# Stepwise Mutation of an Antibody Fv Against a Putative Oxidoreductase from Enterobacterales

The target is a putative oxidoreductase from Enterobacterales, and the sequence shown may be a single domain of it.

Target sequence: MSDAIRVGLIGYGYASKTFHAPLIGGTPGMALTRVSSSEAGKVHADWPGVRVVSAAKDLLNDPDIELVVIATPNDTHFPLAKAALEAGKHVVVDKPFTVTLSQARELESLAKHCGRVLSVFHNRRWDSDFLTVRALINEGQLGGSVLL

Starting antibody Fv, heavy chain (H:) and light chain (L:), each numbered sequentially from its first residue: VH: DVQLQESGPSLVKPSQTLSLTCSVTGDSITKGKWSWIRKFPGNRLEYMGFVSYEGKTHYNPSLKSRISITRDTSKNQYYLDLNSVTTEDTATYYCANGKLNYWGQGTLVTVSA VL: DIVLTQSPATLSVTPGNSVSLSCRASQSIQRVLHWYQQKSHESPRLLIKYANILESGIPSRFSGSGSGTDFTLSINSVETEDFGMYFCQQGFTINLTFGGGTKLEIK

The predicted pose of the binder on its target:
Amino acid sequence: MSDAIRVGLIGYGYASKTFHAPLIGGTPGMALTRVSSSEAGKVHADWPGVRVVSAAKDLLNDPDIELVVIATPNDTHFPLAKAALEAGKHVVVDKPFTVTLSQARELESLAKHCGRVLSVFHNRRWDSDFLTVRALINEGQLGGSVLL
Amino acid sequence: DVQLQESGPSLVKPSQTLSLTCSVTGDSITKGKWSWIRKFPGNRLEYMGFVSYEGKTHYNPSLKSRISITRDTSKNQYYLDLNSVTTEDTATYYCANGKLNYWGQGTLVTVSA
Amino acid sequence: DIVLTQSPATLSVTPGNSVSLSCRASQSIQRVLHWYQQKSHESPRLLIKYANILESGIPSRFSGSGSGTDFTLSINSVETEDFGMYFCQQGFTINLTFGGGTKLEIK
């Protein structure tokens, strides 16, 4: 079996520790391999094999990372998702997606242009959100896919 | 339903470039990742790298200065070039899909003067 | 690189008996560990993916277990067609690595 989809997680607060990290680690075909956090010890206590970086840009510039999950404060969602898509990454954003409708429309257009998956994590759809993202990435669609 | 077949020379002289072709049927190389793996005498397997559906590559760092994996989507083929070979590159070379659940039959390449 | 250490190097078994093969990773690879069989003059064949998921078409006498650094492939009631080489492979990093293999041979 080839490599799992290597996932980078930006932010390791309550939502990441409780929902995103366990869901990623529990999804066959995905692996949590990078976390951007100021608290490396907190991450390593849960995930000893994960590399921690302090700056999100170091995670986004890592060629080994294919999918980025953004679980930081809401006002960071747009700039981080935009940067991740421009870096050629598939993106999942914690709810809410963006602060404005204009930001949401720009990200939608960018994901389609870059041929990348863009999705919003919904706590009512837990496992199904990551299973759907996995399927779309593994199919390798050139036109991109947006799941809001 | 996916079939892969390696082709190329069975003997290469030291310092030359080893060039192999993988022909794929039953699937399109415009989807997924497409890999090269080799097996040395003594049964050691080494992952060499892949080319993706987007044309992006990953190479094993031990080979990075010598390896190139390319593709031709119109022929549904992808290629391995390994330059500056030595006798230590003698191995059976396999192509495989990105999931490594479909493999070619393998081709033995001997590097000898 | 992530090093996978397989033990034993050779395992002799009488058909009908059960065996277990070990693979140990140099660091945690979560569950991203796969098992292959390779018989003489054949290509590798995927048996188990993600530590414990049986590949389609593989007999149910094969099973896998483990996570983190310690993994086991089990063959319940070995059959004559099961003799050959067994490799583990990690897919946790982009640079995939294989174990050194275990040879399963007739006792």

All structures and binding outcomes described here were computed by models; none was measured in an experiment.

## Step 1: H:G98->S

The first parent was the starting design itself. H:G98 sat in CDR-H3, where its backbone hydrogen-bonded to the target's S2, close to the target's N-terminus. The mutation added a small hydroxyl-bearing side chain at a position that had none.

It seems that the H:G98->S variant would bind the target about as strongly as the parent, so the parent was kept. In the model, H:S98 packed against the target's M1 and formed a backbone-to-backbone hydrogen bond with S2. Nearby, the side chain of L:H34 gained a hydrogen bond to the backbone of S2, while L:Y36 lost its own to the backbone of M1. These gains and losses may roughly have cancelled.

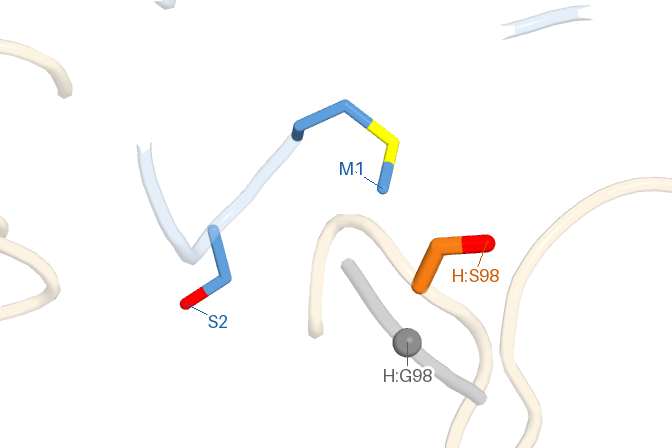
Close-up of H:G98->S, with the old side chain in gray, the new one in orange and the target's M1 and S2 in blue. The close-ups each come from a single predicted structure, whose polar contacts are dashed; the text follows the consensus of the predictions, so the two can differ.

## Step 2: L:V32->W

L:V32, in CDR-L1, packed against the target's A4. The mutation replaced a compact aliphatic side chain with the largest of the natural ones, an indole ring system.

L:V32->W in the binder was predicted to make a much poorer binder than the parent, and the parent stayed in place. The model gave no dependable placement for the variant, so no new contacts can be described. Bulk is a plausible cause, since valine already filled a position facing a small alanine.

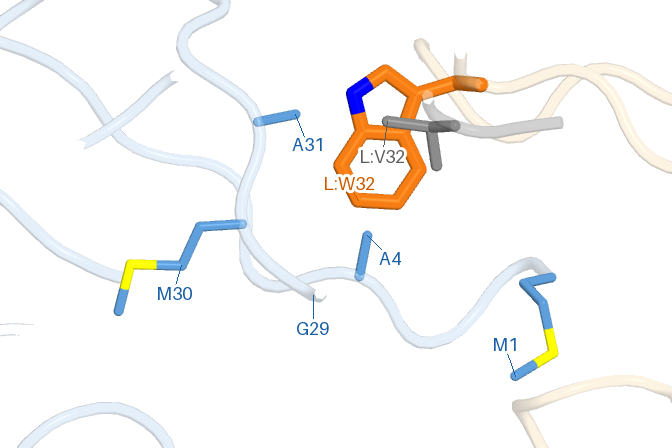
Close-up of L:V32->W, with the target's M1, A4, G29, M30 and A31.

## Step 3: H:E54->Y + L:S28->K + L:L96->Y

Three mutations were made together. H:E54, in CDR-H2, formed a salt bridge with the target's R116. L:S28, in CDR-L1, made only marginal contact with G49. L:L96, in CDR-L3, packed against S2 and D3.

If the binder were given these three mutations, it would likely bind the target far worse, and the parent was retained. Again the predicted complex was too uncertain to read contacts from. Tyrosine cannot replace the negative charge that H:E54 offered to R116, which may have contributed, but the three mutations were not separated and the blame cannot be assigned.

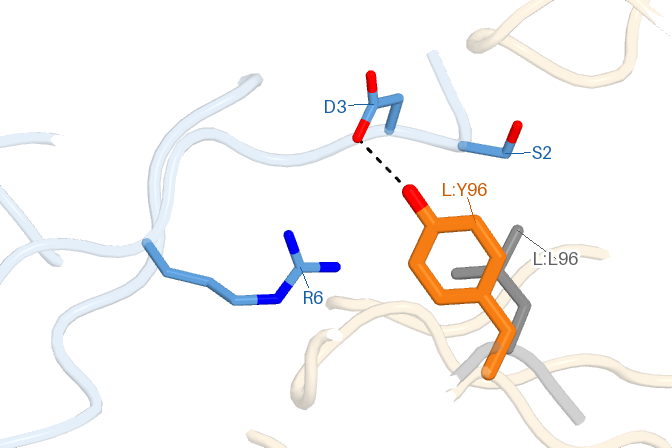
Close-up of L:L96->Y from the triple variant, with the target's S2, D3 and R6.

## Step 4: H:E54->D + L:Q27->Y + L:I94->Y

This step returned to H:E54 and its salt bridge with R116, this time keeping the negative charge on a shorter side chain. It also changed L:Q27 in CDR-L1, which lightly touched the target's G49, and L:I94 in CDR-L3, which packed against R6 and D64.

It seems that the H:E54->D + L:Q27->Y + L:I94->Y variant would bind the target far less strongly than the parent, which was therefore unchanged. The model could not settle on a pose. The shorter reach of aspartate and the added bulk of two tyrosines are all possible factors, and nothing here tells them apart.

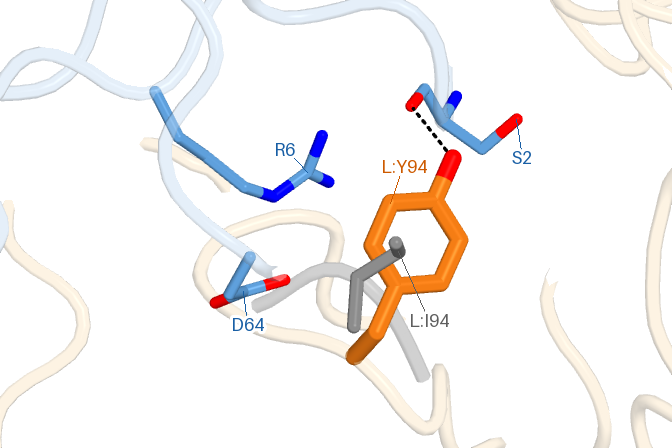
Close-up of L:I94->Y from the triple variant, with the target's S2, R6 and D64.

## Step 5: L:G91->D

L:G91 sat in CDR-L3 and, having no side chain, met the target only through a backbone-to-backbone hydrogen bond with A4. The mutation placed a carboxylate there, in a neighborhood that held both the acidic D3 and the basic R6 of the target.

L:G91->D in the binder was likely a better binder than the parent, and it became the new parent. The side chain of L:D91 was modelled hydrogen-bonding to the backbone of D3 and A4 and packing against M1 and A4, while its backbone hydrogen-bonded to R6. Its charge also lay near the like charge of D3. The new polar contacts probably outweighed that repulsion.

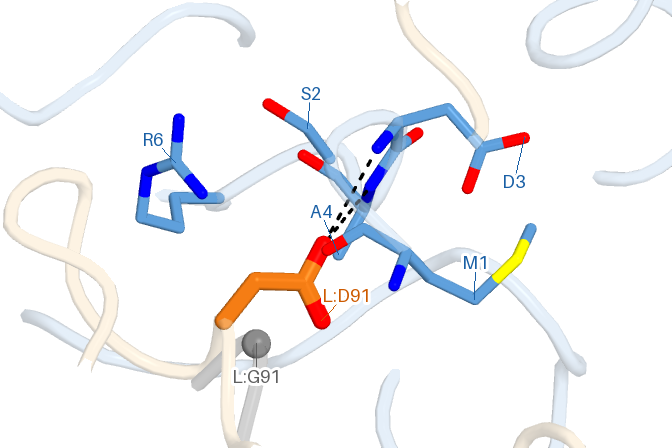
Close-up of L:G91->D, with the target's M1, S2, D3, A4 and R6.

## Step 6: L:T93->S

With L:D91 in place, the next mutation fell two residues further along CDR-L3. L:T93 only grazed the target's R6 and D64, and the change to serine removed a methyl group while keeping the hydroxyl.

If the binder were given L:T93->S, it would likely bind the target better, so the mutation was carried forward alongside L:G91->D. Yet L:S93 showed the same marginal contacts with R6 and D64 as the threonine had. The contacts do not explain the predicted gain.

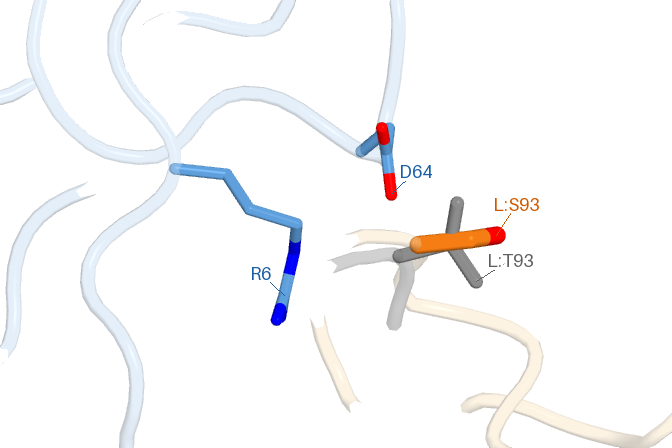
Close-up of L:T93->S, with the target's R6 and D64.

## Step 7: L:Q30->Y

L:Q30, in CDR-L1, did two things at once: its side chain hydrogen-bonded to the backbone of the target's L32, and it packed against W47. Tyrosine is also able to form hydrogen bonds, but it is larger and more rigid.

It seems that the L:Q30->Y variant would bind the target much less strongly than the parent, and the mutation was dropped. No reliable pose emerged. The bulky ring may not have fitted where the slimmer, more flexible glutamine did.

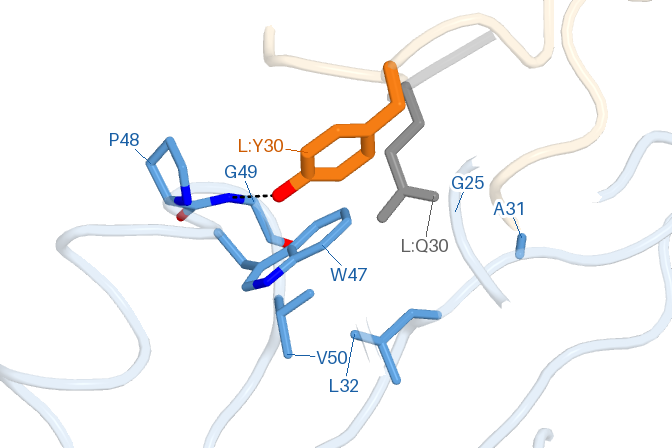
Close-up of L:Q30->Y, with the target's G25, A31, L32, W47, P48, G49 and V50.

## Step 8: H:K99->L

H:K99, in CDR-H3, packed against the target's M1. The mutation exchanged a long, positively charged side chain for a shorter, wholly hydrophobic one.

H:K99->L in the binder was likely a poorer binder than the parent, which was kept. H:L99 still packed against M1 and also reached D3, so the contact count alone would not predict a loss. One possible reason is that an uncharged, greasy side chain suits the acidic D3 less well than a lysine nearby.

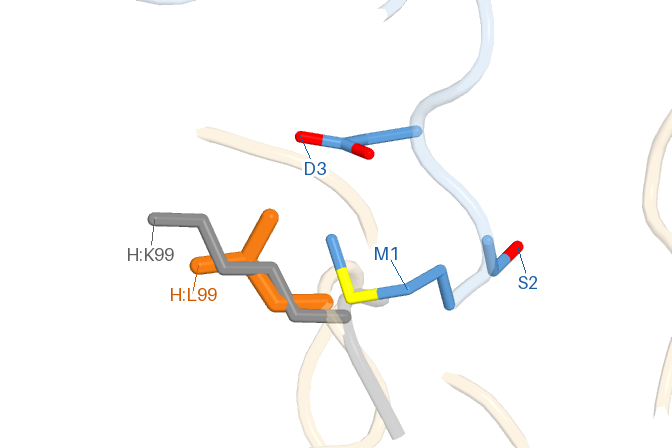
Close-up of H:K99->L, with the target's M1, S2 and D3.

## Step 9: H:L100->N + L:Q27->N + L:F92->W

Three mutations were again combined. H:L100, in CDR-H3, packed against the target's M1 and S2. L:Q27, in CDR-L1, now hydrogen-bonded through its side chain to the backbone of G49. L:F92, in CDR-L3, packed against A31 and T33.

If the binder were given all three, it would likely bind the target better, and the set joined L:G91->D and L:T93->S in the new parent. L:W92 was modelled across A31, L32, T33, G49 and V50, with its side chain hydrogen-bonding to the backbone of L32. The side chain of H:N100 hydrogen-bonded to the backbone of M1 and still packed against it, whereas L:N27 kept only a faint contact with G49. The wider aromatic surface of tryptophan is a likely contributor, but the credit belongs to the set.

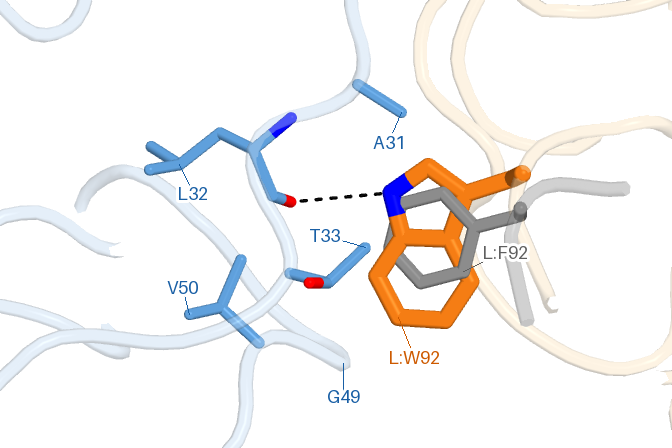
Close-up of L:F92->W from the triple variant, with the target's A31, L32, T33, G49 and V50.

## Step 10: H:G98->P

In the new parent, H:G98 had only light contact with the target's M1, S2 and D3. Proline introduced a ring that restrains the backbone at this point in CDR-H3.

It seems that the H:G98->P variant would bind the target far less strongly than the parent, and it was not adopted. H:P98 packed against M1, and H:K33 gained a salt bridge with D3. However, H:N100 lost both its hydrogen bond and its packing at M1, and L:Y50 lost a hydrogen bond to D3. The rigidity of proline may have disturbed the loop that held H:N100 in position.

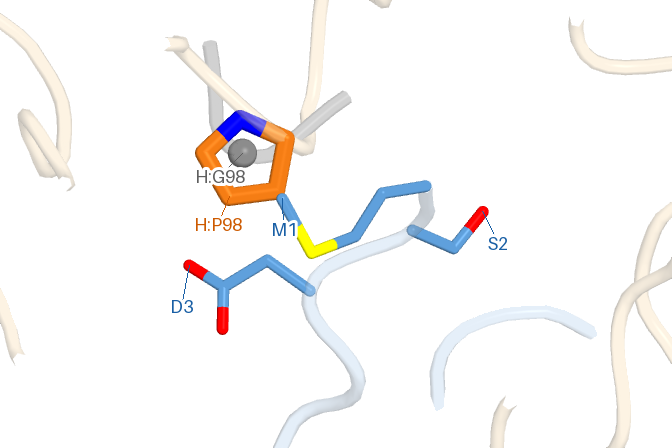
Close-up of H:G98->P, with the target's M1, S2 and D3.

## Step 11: H:G98->L + L:Q30->R + L:R31->Y

Here H:G98, still only lightly touching M1, S2 and D3, was changed together with two neighbors in CDR-L1. The side chain of L:Q30 hydrogen-bonded to the backbone of L32 and packed against L32 and W47. L:R31 brushed G25, G26 and P28.

H:G98->L + L:Q30->R + L:R31->Y in the binder was predicted to make a much poorer binder than the parent, which remained as it was. The model offered no trustworthy pose. Losing the uncharged amide of L:Q30 may have mattered, as might the bulk added at H:98, but the combination cannot be untangled.

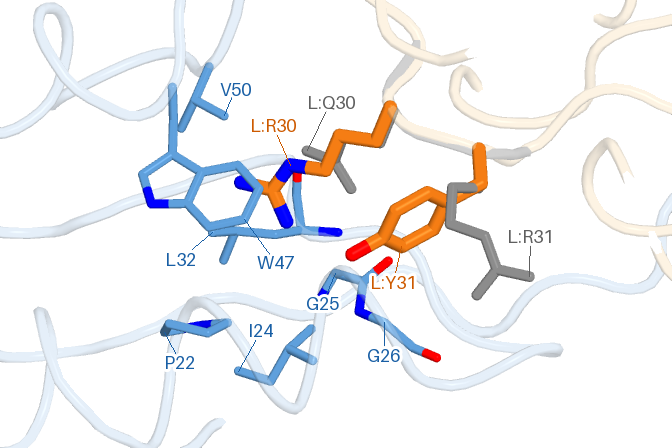
Close-up of L:Q30->R and L:R31->Y, with the variant laid onto the earlier design's pose and the target's P22, I24, G25, G26, L32, W47 and V50.

## Step 12: H:G98->S

Serine was tried once more at H:G98, now in a parent carrying five mutations. The glycine still made only slight contact with M1, S2 and D3.

If the binder were given H:G98->S, it would likely bind the target no differently, and the parent was left alone. The side chain of H:S98 hydrogen-bonded to the backbone of S2 and packed against M1 and S2, but H:N100 lost its contacts with M1. One set of interactions seems to have been traded for another.

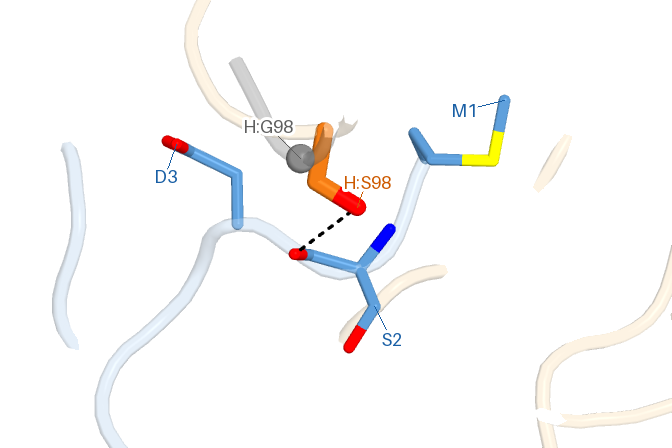
Close-up of H:G98->S in the later parent, with the target's M1, S2 and D3.

## Step 13: H:N100->S

H:N100, in CDR-H3, hydrogen-bonded through its side chain to the backbone of M1 and packed against that residue. Serine is smaller but also polar.

It seems that the H:N100->S variant would bind the target about as strongly as the parent, so the asparagine was kept. H:S100 retained both the hydrogen bond to the backbone of M1 and the packing. A short polar side chain of either kind probably meets the need.

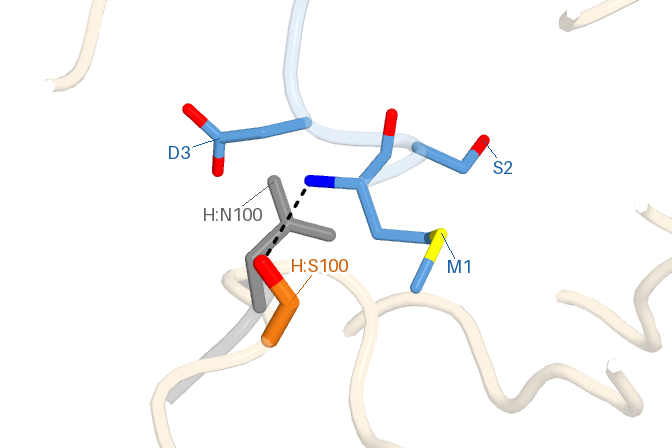
Close-up of H:N100->S, with the target's M1, S2 and D3.

## Step 14: L:Y50->M

L:Y50, in CDR-L2, hydrogen-bonded to the target's D3 and packed against P28 and G29. Methionine is flexible and hydrophobic, with neither a ring nor a hydroxyl.

L:Y50->M in the binder was predicted to make a much poorer binder than the parent, and the tyrosine stayed. L:M50 made only faint contact with G29 and M30, and H:N100 lost its contacts with M1. Methionine has no hydroxyl with which to replace the hydrogen bond to D3, which probably accounts for part of the loss.

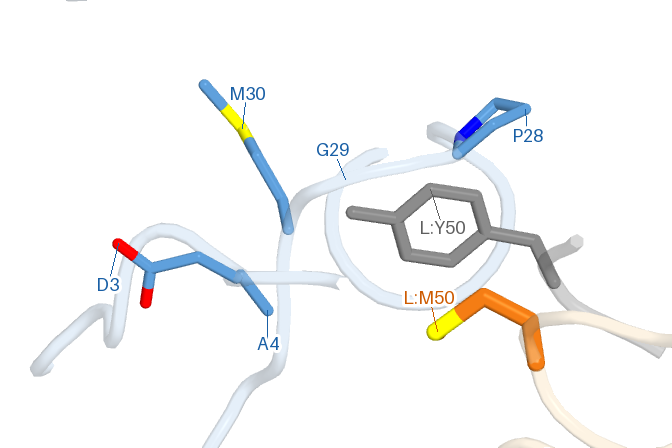
Close-up of L:Y50->M, with the target's D3, A4, P28, G29 and M30.

## Step 15: L:I94->D

L:I94, in CDR-L3, packed against the target's R6 and D64. Aspartate brought a negative charge to a site with one basic and one acidic neighbor.

If the binder were given L:I94->D, it would likely bind the target worse, so the isoleucine was retained. L:D94 packed against D64, and no contact with R6 remained. Repulsion between the two acidic side chains is the likely reason.

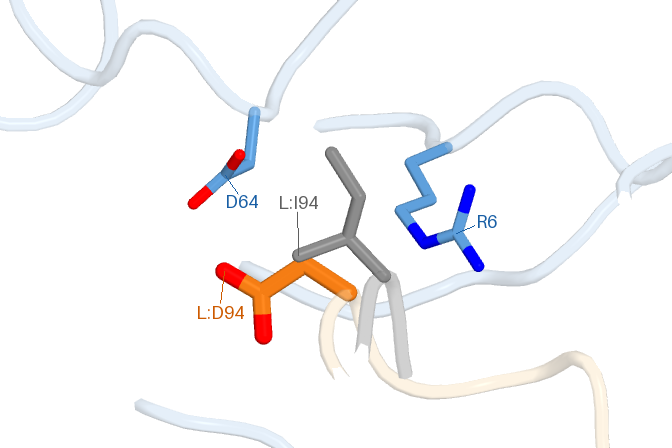
Close-up of L:I94->D, with the target's R6 and D64.

## Step 16: L:D91->E

The last mutation revisited L:D91, by now a hub of CDR-L3. Its side chain hydrogen-bonded to the backbone of D3 and A4 and formed a salt bridge with R6, its backbone hydrogen-bonded to R6, and it packed against S2 and A4. Glutamate keeps the charge and lengthens the side chain.

It seems that the L:D91->E variant would bind the target about as strongly as the parent, which was unchanged. The side chain of L:E91 hydrogen-bonded to the backbone of S2, D3 and A4, but the salt bridge with R6 was gone, as were the contacts of H:N100 with M1. The extra hydrogen bond may have offset these losses.

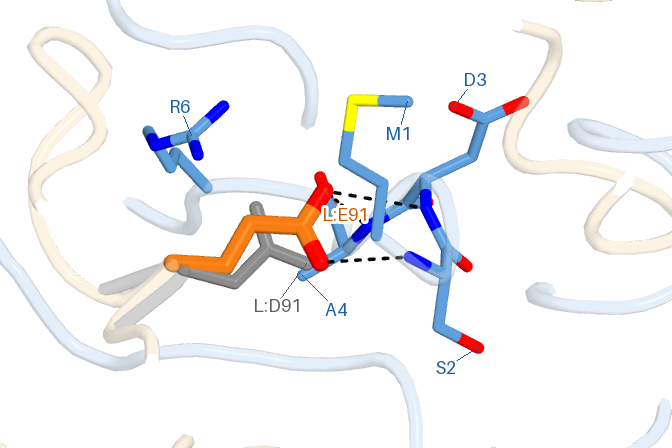
Close-up of L:D91->E, with the target's M1, S2, D3, A4 and R6.

## The Final Design

The best design was the parent established at step 9, carrying H:L100->N, L:Q27->N, L:G91->D, L:F92->W and L:T93->S. It was predicted to bind far better than the starting design, with a confidently modelled interface.

Final design, heavy chain then light chain: VH: DVQLQESGPSLVKPSQTLSLTCSVTGDSITKGKWSWIRKFPGNRLEYMGFVSYEGKTHYNPSLKSRISITRDTSKNQYYLDLNSVTTEDTATYYCANGKNNYWGQGTLVTVSA VL: DIVLTQSPATLSVTPGNSVSLSCRASNSIQRVLHWYQQKSHESPRLLIKYANILESGIPSRFSGSGSGTDFTLSINSVETEDFGMYFCQQDWSINLTFGGGTKLEIK

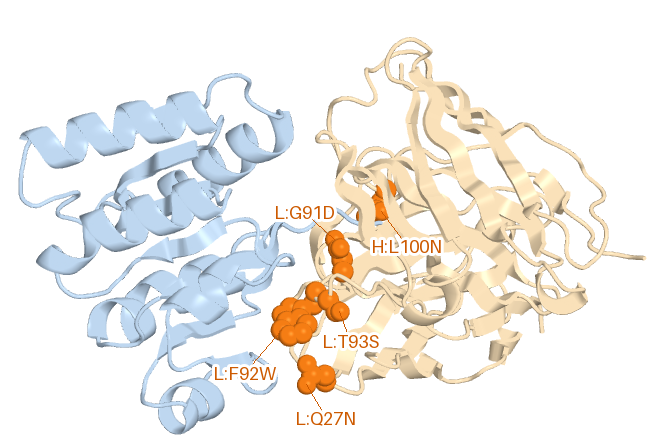
The whole final complex, with the target in pale blue, the binder in pale orange and the side chains that differ from the start shown as orange spheres.

## What This Target Wants from a Binder

The predictions favored a binder that enclosed the target's N-terminal residues and the neighboring loops. M1 was the center: H:I37, H:Y47, H:W103, L:L96 and L:F98 packed around it, while the side chains of H:N100, L:Y36 and L:Q89 hydrogen-bonded to its backbone. At H:100 a small polar residue, asparagine or serine, served equally well. The advantage of asparagine over the original leucine is less certain, because that change came with two others.

At L:91 an acidic side chain was favored over glycine, and aspartate and glutamate were predicted to be equivalent. At L:92 the broad tryptophan is a promising choice, though its benefit was never isolated. Serine at L:93 was favored over threonine for reasons the contacts do not reveal. L:Y50 appeared to need its ring and hydroxyl, and L:Q30 its slim, uncharged amide: tyrosine alone was strongly disfavored there, while arginine was tested only in company.

Charge needed local care. L:I94 faced D64, where an added acid was disfavored. H:E54 and H:K33 formed salt bridges with R116 and E66 in the final model. Replacements of H:E54 appeared only in poor combinations, so keeping it is prudent rather than proven. H:K99 was favored over leucine.

Finally, the predictions advise against crowding or stiffening the tight spots. Tryptophan at L:32 and proline at H:98 were both strongly disfavored, whereas H:98 accepted glycine or serine. Leucine there remains doubtful, since it was tried only alongside other changes.